The target is a glutaredoxin family protein from an unclassified member of the Caldilineaceae, and the sequence shown may be one domain of it: MSGNMQVVLFTKTNCQLCDAIKYELLDLQAEYAFEIHEEFVETDSNAQEDEQPGVPRVHFERDGRVILCLDYPVKQVELRRAVRAEMKDRSGRQP
The binder is a nanobody (VHH), and it starts from this sequence: EVQLVESGGGVVQPGGSLRLSCVASRINVRNHLMAWYRQTPGNQRDWLATIYSSGSIDYADSVKGRFTVSRDNAKNTVYLQMNSLRPEDTALYYCRDKLYQYWGQGTLVTVSS

Predicted complex (target, then binder):
């Protein structure tokens, strides 16, 4: 599995924006080969709410290296552009 | 505040084994993306392994087969079991919570005869 892009979605339950990003990633996965890992930020931790990073947040990784971060709040247009840019398999023609 | 404390480093001969621990506070390691890195003086930190909340684990090629990551949710601890150690494994070892982007202070591993 080395060299494949890993897309890490930091998410939480009961989050409509997070769900929208997840479904966008699933749609993009029909066009491009990458893996999705959902990492839920809801914990039993005592961390203060304002100290927690916002979700949704998306990291693009190859071999454990983060090659791009889309910070909270990730938007669907931003996500789509980033995936297509990172997964472009031919030079020249742009959508 | 979130803290990560690495321990278990020490001096060991080539071919030896060590088990490193990363104890987390104020987060639950069960639900967090955790990773191990190491650093030698004057170099960038090298990625070693990632354990996803699903339990899936990715390893860097340089340590695959020799290092194993595991998690003990009851102790809120992530482990790095290092076997067949080589002098090249001498480094300061760090764990990281990739969501909060915190580093521990590191634990030193020295492999020498």

Glutaredoxins are small redox proteins that act on disulfide bonds. The part of the target to keep in mind is a strand-rich face. Gln6, Val8 and Phe10 lie on one strand, Ile36 to Phe40 on another, and His59, Glu61 and Val66 also sit in strands. Loop residues Ser2, Gly3, Glu42, Asp63 and Gly64 surround them. It is a mixed surface, with greasy patches at Val8, Phe10 and Phe40 set among acids at Glu38, Glu39, Glu42, Glu61 and Asp63.

Binder residues are numbered straight along the chain, not by an antibody scheme. Everything here is computed, not measured: both the structures and the effects come from a prediction model, each effect resting on how it scores the interface. The starting binder has no confidently predicted placement on the target, so at first there are no reliable contacts to reason from.

The first candidate carries L33I, in CDR1. If L33I were made, binding of this binder to the target would probably be compromised, so the starting design stays the best so far. Neither Leu33 nor Ile33 has a trustworthy position against the target. The swap trades one greasy side chain for another of the same size, so it probably offers the target little that is new.

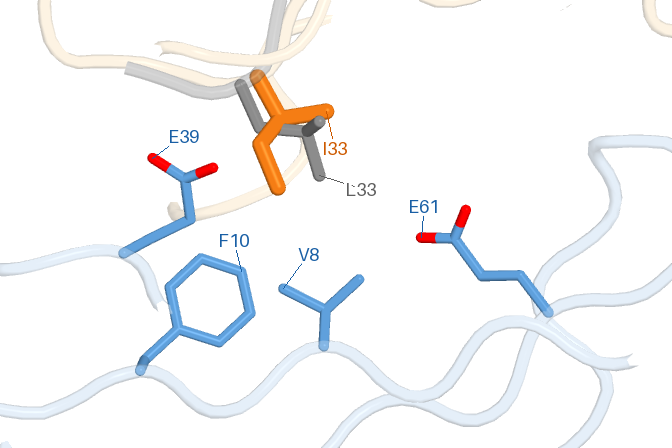
Close-up of L33I, with the old side chain in gray, the new one in orange and target residues Val8, Phe10, Glu39 and Glu61 in blue. In every panel, a dashed line is a polar contact in that particular model; the discussion ignores those that don't recur across predictions.

The next candidate combines R26I and N31Q in CDR1, Y52L in CDR2 and Y100F in CDR3. If you make these four replacements in this binder, predicted binding to the target goes down, and the starting design is kept. No reliable contact exists before or after at any of the four positions. Together they remove a positive charge and two tyrosine hydroxyls, which may cost polar partners, but nothing here separates one replacement from another.

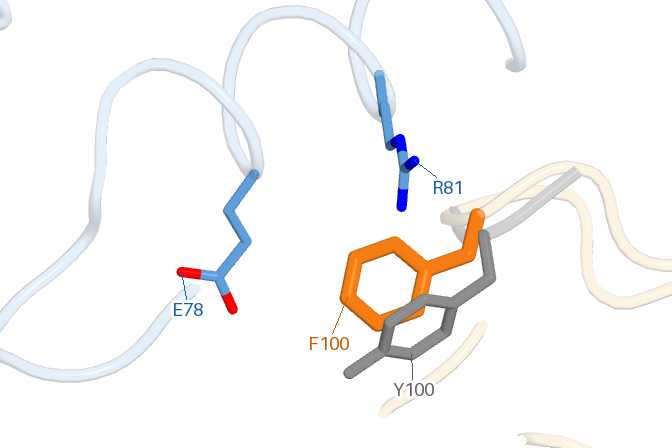
Close-up of Y100F, with the old binder laid onto the new pose and target residues Glu78 and Arg81 drawn.

N31L comes next, alone, in CDR1. In the N31L variant, the binder's predicted hold on the target is weaker, and the starting design remains the best. Asn31 has no dependable contact to lose and Leu31 gains none. Exchanging a polar side chain for a greasy one perhaps suits a partly acidic surface poorly, though the contacts cannot confirm it.

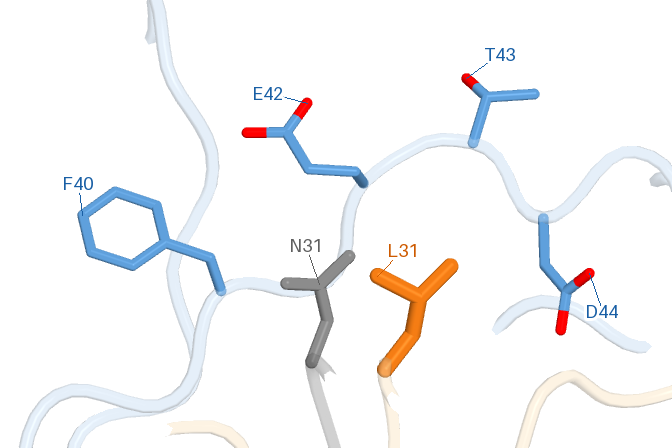
Close-up of N31L, with target residues Phe40, Glu42, Thr43 and Asp44 drawn.

Another candidate brings together R26A in CDR1, Y52H and S53D in CDR2, and L99S in CDR3. The model says this combination weakens the interface with the target, so it is not carried forward. None of the four positions has a confident contact in either version. Losing Arg26 and adding Asp53 both make the binder more negative, which is plausibly unhelpful near so many glutamates, but the blame cannot be divided among the four.

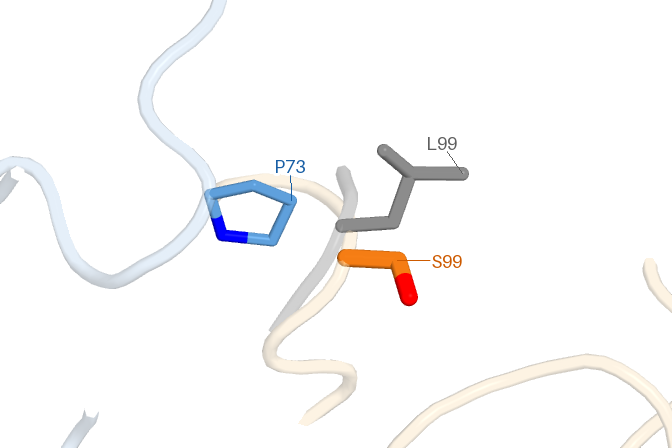
Close-up of L99S, with the old binder laid onto the new pose and target residue Pro73 drawn.

The following candidate holds I27W in CDR1, S53P and D58P in CDR2, and L99S in CDR3. With these four replacements, the predicted affinity of the binder for the target falls, and the starting design stands. Again there is no settled placement to compare. Two prolines in one loop restrict its backbone, which may hinder a good fit, but the other two replacements could matter just as much.

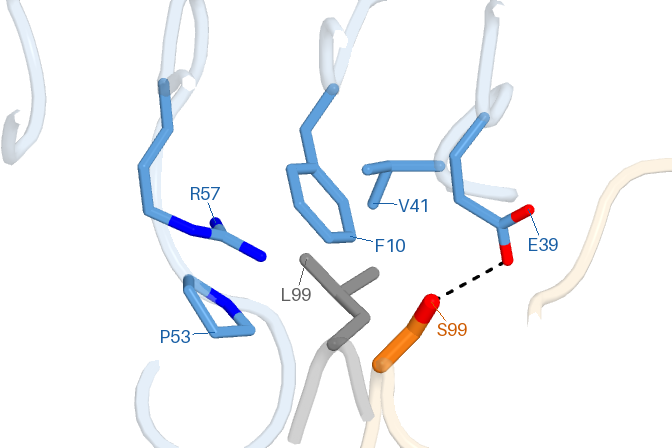
Close-up of L99S, with target residues Phe10, Glu39, Val41, Pro53 and Arg57 drawn.

Y100D, in CDR3, is tried on its own. If Y100D were made, binding of this binder to the target would probably be compromised, and the starting design is kept. Tyr100 has no confident contact here, and neither does Asp100. The replacement gives up an aromatic ring for a negative charge, a doubtful trade against an acidic protein surface.

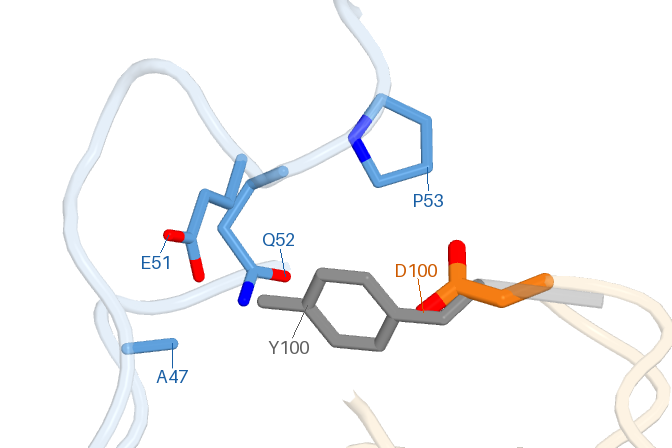
Close-up of Y100D, with target residues Ala47, Glu51, Gln52 and Pro53 drawn.

D58N is a single replacement in CDR2. If you make D58N in this binder, predicted binding to the target goes up by a large margin, and this variant becomes the best design so far. Asp58 had no reliable contact; Asn58 now lightly touches the target's Gln6. So slight a contact cannot account for so large a gain. The likelier reason is the lost negative charge, which would ease repulsion from the target's acids. D58P removed that charge too, but only alongside three other replacements.

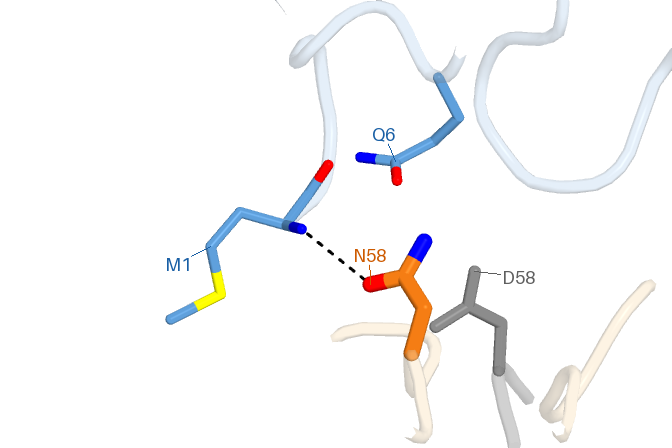
Close-up of D58N, with target residues Met1 and Gln6 drawn.

Built on that design, a candidate combines N28Q and L33A in CDR1 with L99Y and Y100S in CDR3. In this variant, the binder's predicted hold on the target is stronger, and it becomes the best design so far. Before, the binder's Leu33 lay against target Phe10 and Glu39, Leu99 against Phe10 and Val41, and Tyr100 made faint contact with Glu42 and Asp44. Now the binder sits differently. Ala33 hydrogen-bonds to Glu39 through its backbone, while Tyr99 covers Phe10, Glu39, His59 and Glu61 and hydrogen-bonds to Glu61. Ser100 has no steady contact, and position 28 has none in either version.

Elsewhere, the binder's Tyr52 now packs against Val8 and hydrogen-bonds to Glu61, and the Ser53 side chain hydrogen-bonds to the backbone of Phe40. A tyrosine can offer both a ring and a hydroxyl to a surface that is part greasy, part acidic, which may be why Tyr99 fits. Still, the gain belongs to the four replacements together.

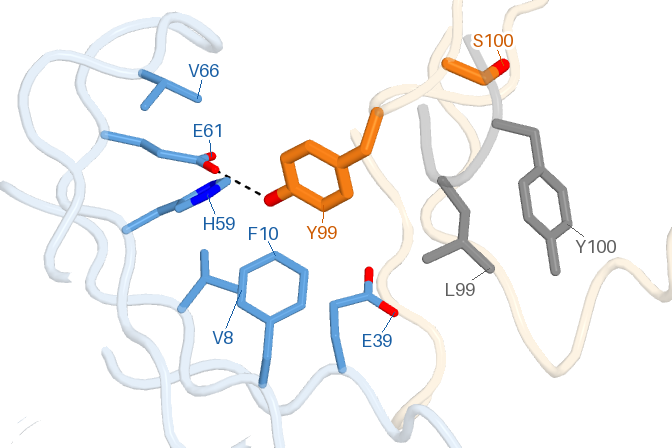
Close-up of L99Y and Y100S, with the old binder laid onto the new pose and target residues Val8, Phe10, Glu39, His59, Glu61 and Val66 drawn.

Y52K, in CDR2, is made on this improved design. The model says Y52K weakens the interface with the target, and severely, so the best design so far is unchanged. Tyr52 had been resting on target Val8, His37 and Glu39 and hydrogen-bonding to Glu61. With Lys52 the confident placement disappears. Lysine's charge should suit the glutamates, but it has no aromatic ring to lay over Val8 and His37, and that is probably the greater loss.

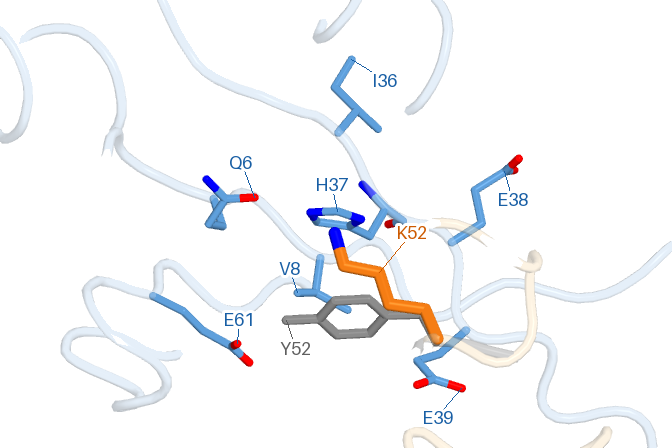
Close-up of Y52K, with the variant laid onto the earlier design's pose and target residues Gln6, Val8, Ile36, His37, Glu38, Glu39 and Glu61 drawn.

The same position is then tested with Y52R. With Y52R, the predicted affinity of the binder for the target falls sharply, and the replacement is dropped. This case is instructive because the binder stays in place: Arg52 still packs on Val8, His37 and Glu39, and it forms salt bridges with Glu39 and Glu61. Two contacts vanish nearby, the hydrogen bond from the Ala33 backbone to Glu39 and the backbone-to-backbone one between the binder's Ser54 and target Glu38. Those losses may contribute, but the contacts do not fully explain so large a drop.

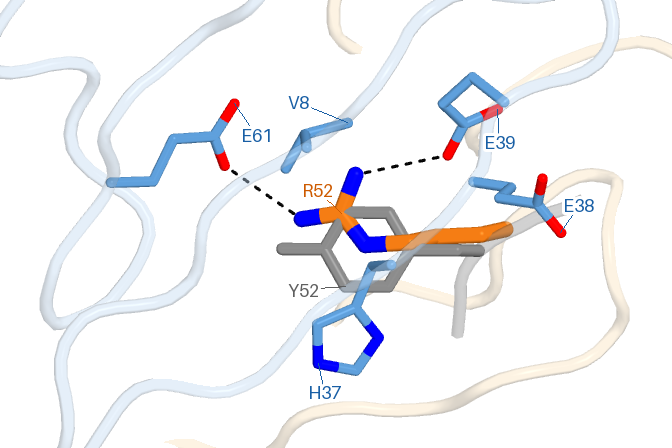
Close-up of Y52R, with target residues Val8, His37, Glu38, Glu39 and Glu61 drawn.

Y52N follows at this position. If Y52N were made, binding of this binder to the target would probably be badly compromised, and the best design so far stays as it was. All of Tyr52's contacts, with Val8, His37, Glu39 and Glu61, go when the confident placement is lost. Asparagine is polar but small and has no ring, so it likely cannot cover the same ground.

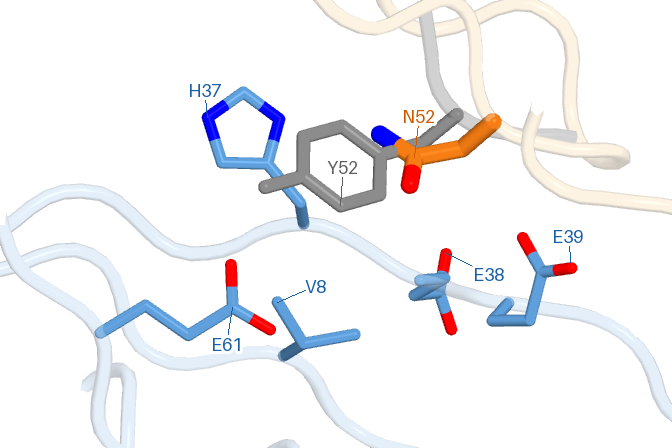
Close-up of Y52N, with target residues Val8, His37, Glu38, Glu39 and Glu61 drawn.

Y99N moves to CDR3. If you make Y99N in this binder, predicted binding to the target goes down a long way, and the replacement is not kept. Tyr99 had packed on Phe10, Glu39, His59 and Glu61 and hydrogen-bonded to Glu61; Asn99 keeps only Phe10. The damage extends to CDR2, where Tyr52 loses Val8 and its hydrogen bond to Glu61, and Ser53 loses the backbone of Phe40. The smaller side chain probably leaves too much of the surface uncovered.

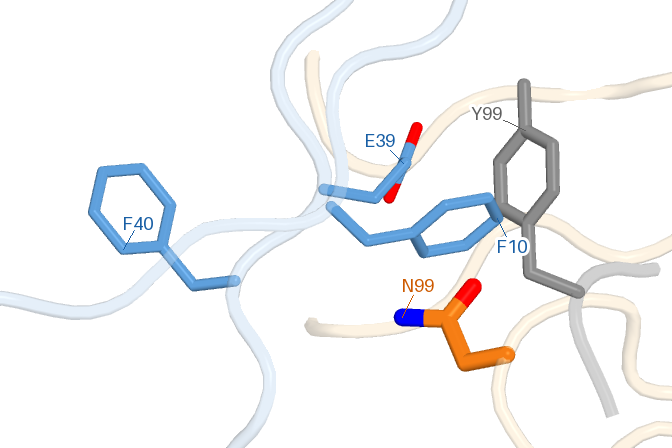
Close-up of Y99N, with the old binder laid onto the new pose and target residues Phe10, Glu39 and Phe40 drawn.

One candidate combines Y52N, S56R and N58F in CDR2 with Y99F in CDR3. In this variant, the binder's predicted hold on the target is far weaker, and the best design so far is retained. Besides the contacts of Tyr52 and Tyr99, it gives up Ser56's hydrogen bond to His37 and Asn58's packing on Gln6, as no confident placement survives. Y52N is enough to do this alone, so the other three replacements cannot be judged from this result.

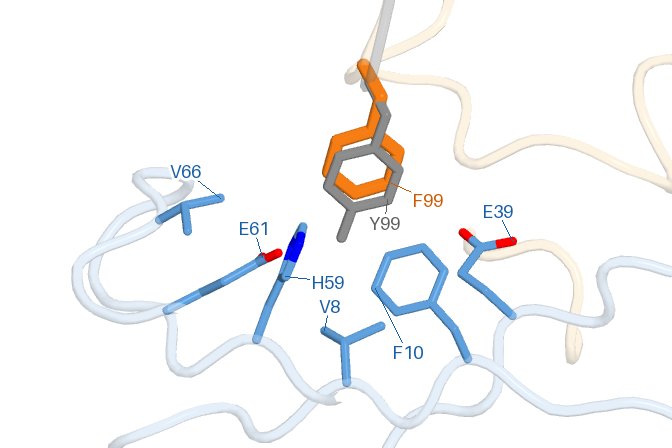
Close-up of Y99F, with the variant laid onto the earlier design's pose and target residues Val8, Phe10, Glu39, His59, Glu61 and Val66 drawn.

S54G, in CDR2, is a single replacement. The model says S54G strengthens the interface with the target, and it is carried forward as the best design so far. Ser54 had packed on Glu38 and Phe40 and hydrogen-bonded to the Glu38 backbone through both its own backbone and its side chain. Gly54 keeps only the backbone-to-backbone bond, while the binder's Ser56 now also packs on His37. Fewer contacts and a better result seem at odds; perhaps the smaller, more flexible glycine lets the loop settle more comfortably.

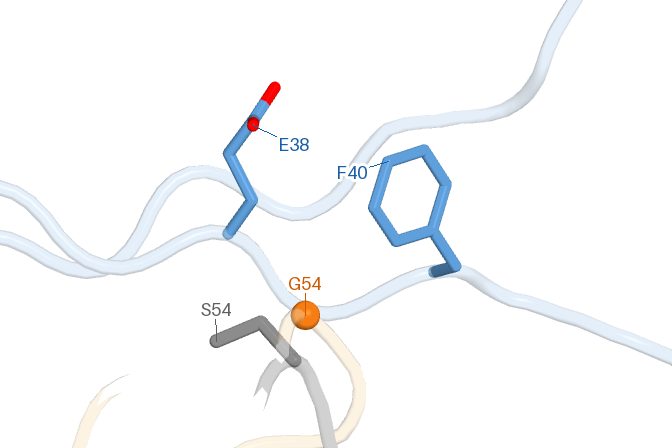
Close-up of S54G, with target residues Glu38 and Phe40 drawn.

I57T is also in CDR2. With I57T, the predicted affinity of the binder for the target stays about where it was, so the replacement is not adopted. Ile57 and Thr57 alike only graze the target's His37, and Tyr99 picks up some packing on Glu61. A side chain so marginal to the interface probably has little influence on it.

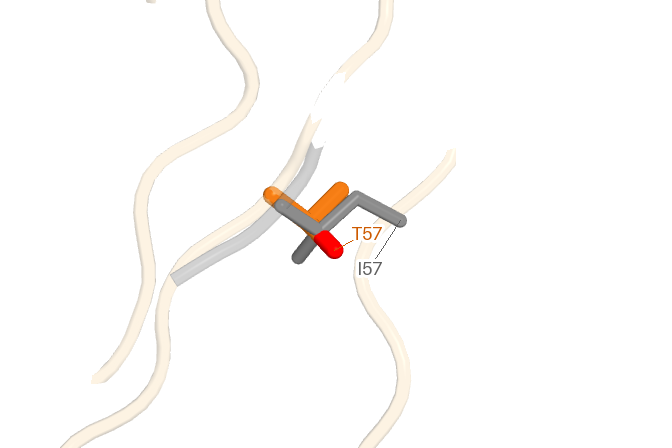
Close-up of I57T, where no target residue is close enough to be drawn.

Y99H returns to CDR3. If Y99H were made, binding of this binder to the target would probably be compromised, though less severely than with Y99N, and Tyr99 is kept. His99 still packs on Phe10 and Glu39 and hydrogen-bonds to Glu39, but it loses His59 and the hydrogen bond to Glu61. The binder's Lys98 also loses its side-chain hydrogen bond to the backbone of Gly64. Histidine keeps a ring, but a smaller one, and probably makes only part of tyrosine's contacts.

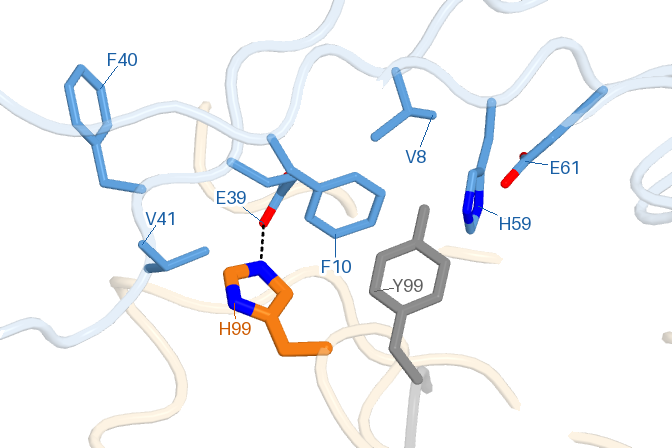
Close-up of Y99H, with target residues Val8, Phe10, Glu39, Phe40, Val41, His59 and Glu61 drawn.

A further candidate joins H32M in CDR1 with Y52K, S53L and G54S in CDR2. If you make these four replacements in this binder, predicted binding to the target goes down drastically, and the best design so far is left alone. The confident placement is lost, and with it His32's light touch on Glu39, Tyr52's contacts with Val8, His37 and Glu61, Ser53's hydrogen bonds to Glu39 and the Phe40 backbone, and Gly54's bond to the Glu38 backbone. Y52K had a similar effect alone, so it may account for much of this; the other three remain unresolved.

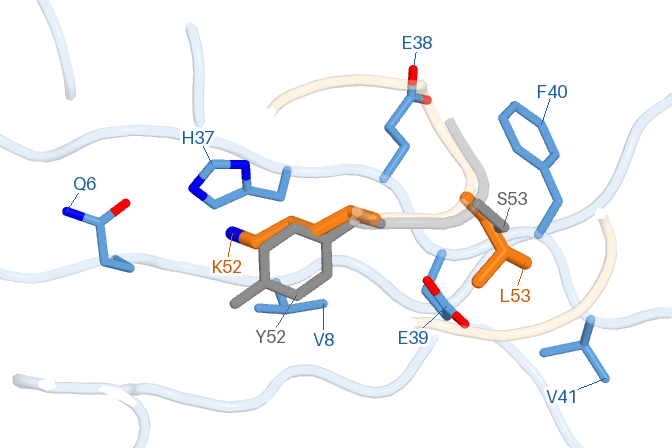
Close-up of Y52K and S53L, with the variant laid onto the earlier design's pose and target residues Gln6, Val8, His37, Glu38, Glu39, Phe40 and Val41 drawn.

That was the last candidate. The best design overall is the S54G variant, which differs from the start by N28Q, L33A, S54G, D58N, L99Y and Y100S, and its predicted binding is far better than the starting binder's: EVQLVESGGGVVQPGGSLRLSCVASRIQVRNHAMAWYRQTPGNQRDWLATIYSGGSINYADSVKGRFTVSRDNAKNTVYLQMNSLRPEDTALYYCRDKYSQYWGQGTLVTVSS

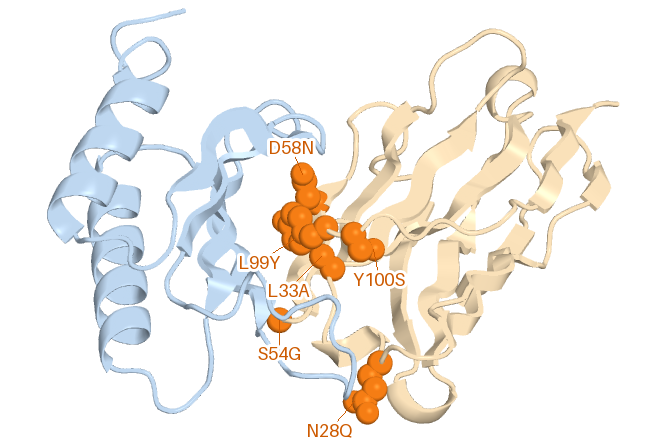
The whole final complex, with the target in pale blue, the binder in pale orange and the side chains that differ from the start as orange spheres.

What this target wants, as far as the predictions go, is a binder that covers its greasy patches while satisfying the acids around them. Two tyrosines do much of that work. Tyr52 packs on Val8 and His37, Tyr99 on Phe10, Glu39 and His59, and both hydrogen-bond to Glu61. At 52, the predictions disfavor lysine, arginine and asparagine, each tested alone, so positive charge is no substitute for tyrosine there. At 99, asparagine costs more than histidine, while phenylalanine was tried only in a group.

Around them, the predictions favor small residues that let the backbone come close. Ala33 and Gly54 both bond to the target through their backbones, although Ala33 arrived with three other replacements. Ser53 bonds to Glu39 and the Phe40 backbone, and Ser56 to His37; changes at either position failed only in combinations, so how strictly serine is needed is unknown. Position 57 looks tolerant.

Charge needs care. Lys98 pairs with Glu61 and reaches the Gly64 backbone, and framework Trp47 packs on Asp63 and Gly64, but neither was varied. At 58, the clearest single lesson is to avoid aspartate in favor of neutral asparagine, which packs on Gln6. More broadly, the predictions favor keeping negative charge away from this acidic face, and placing positive charge only where it does not displace a tyrosine.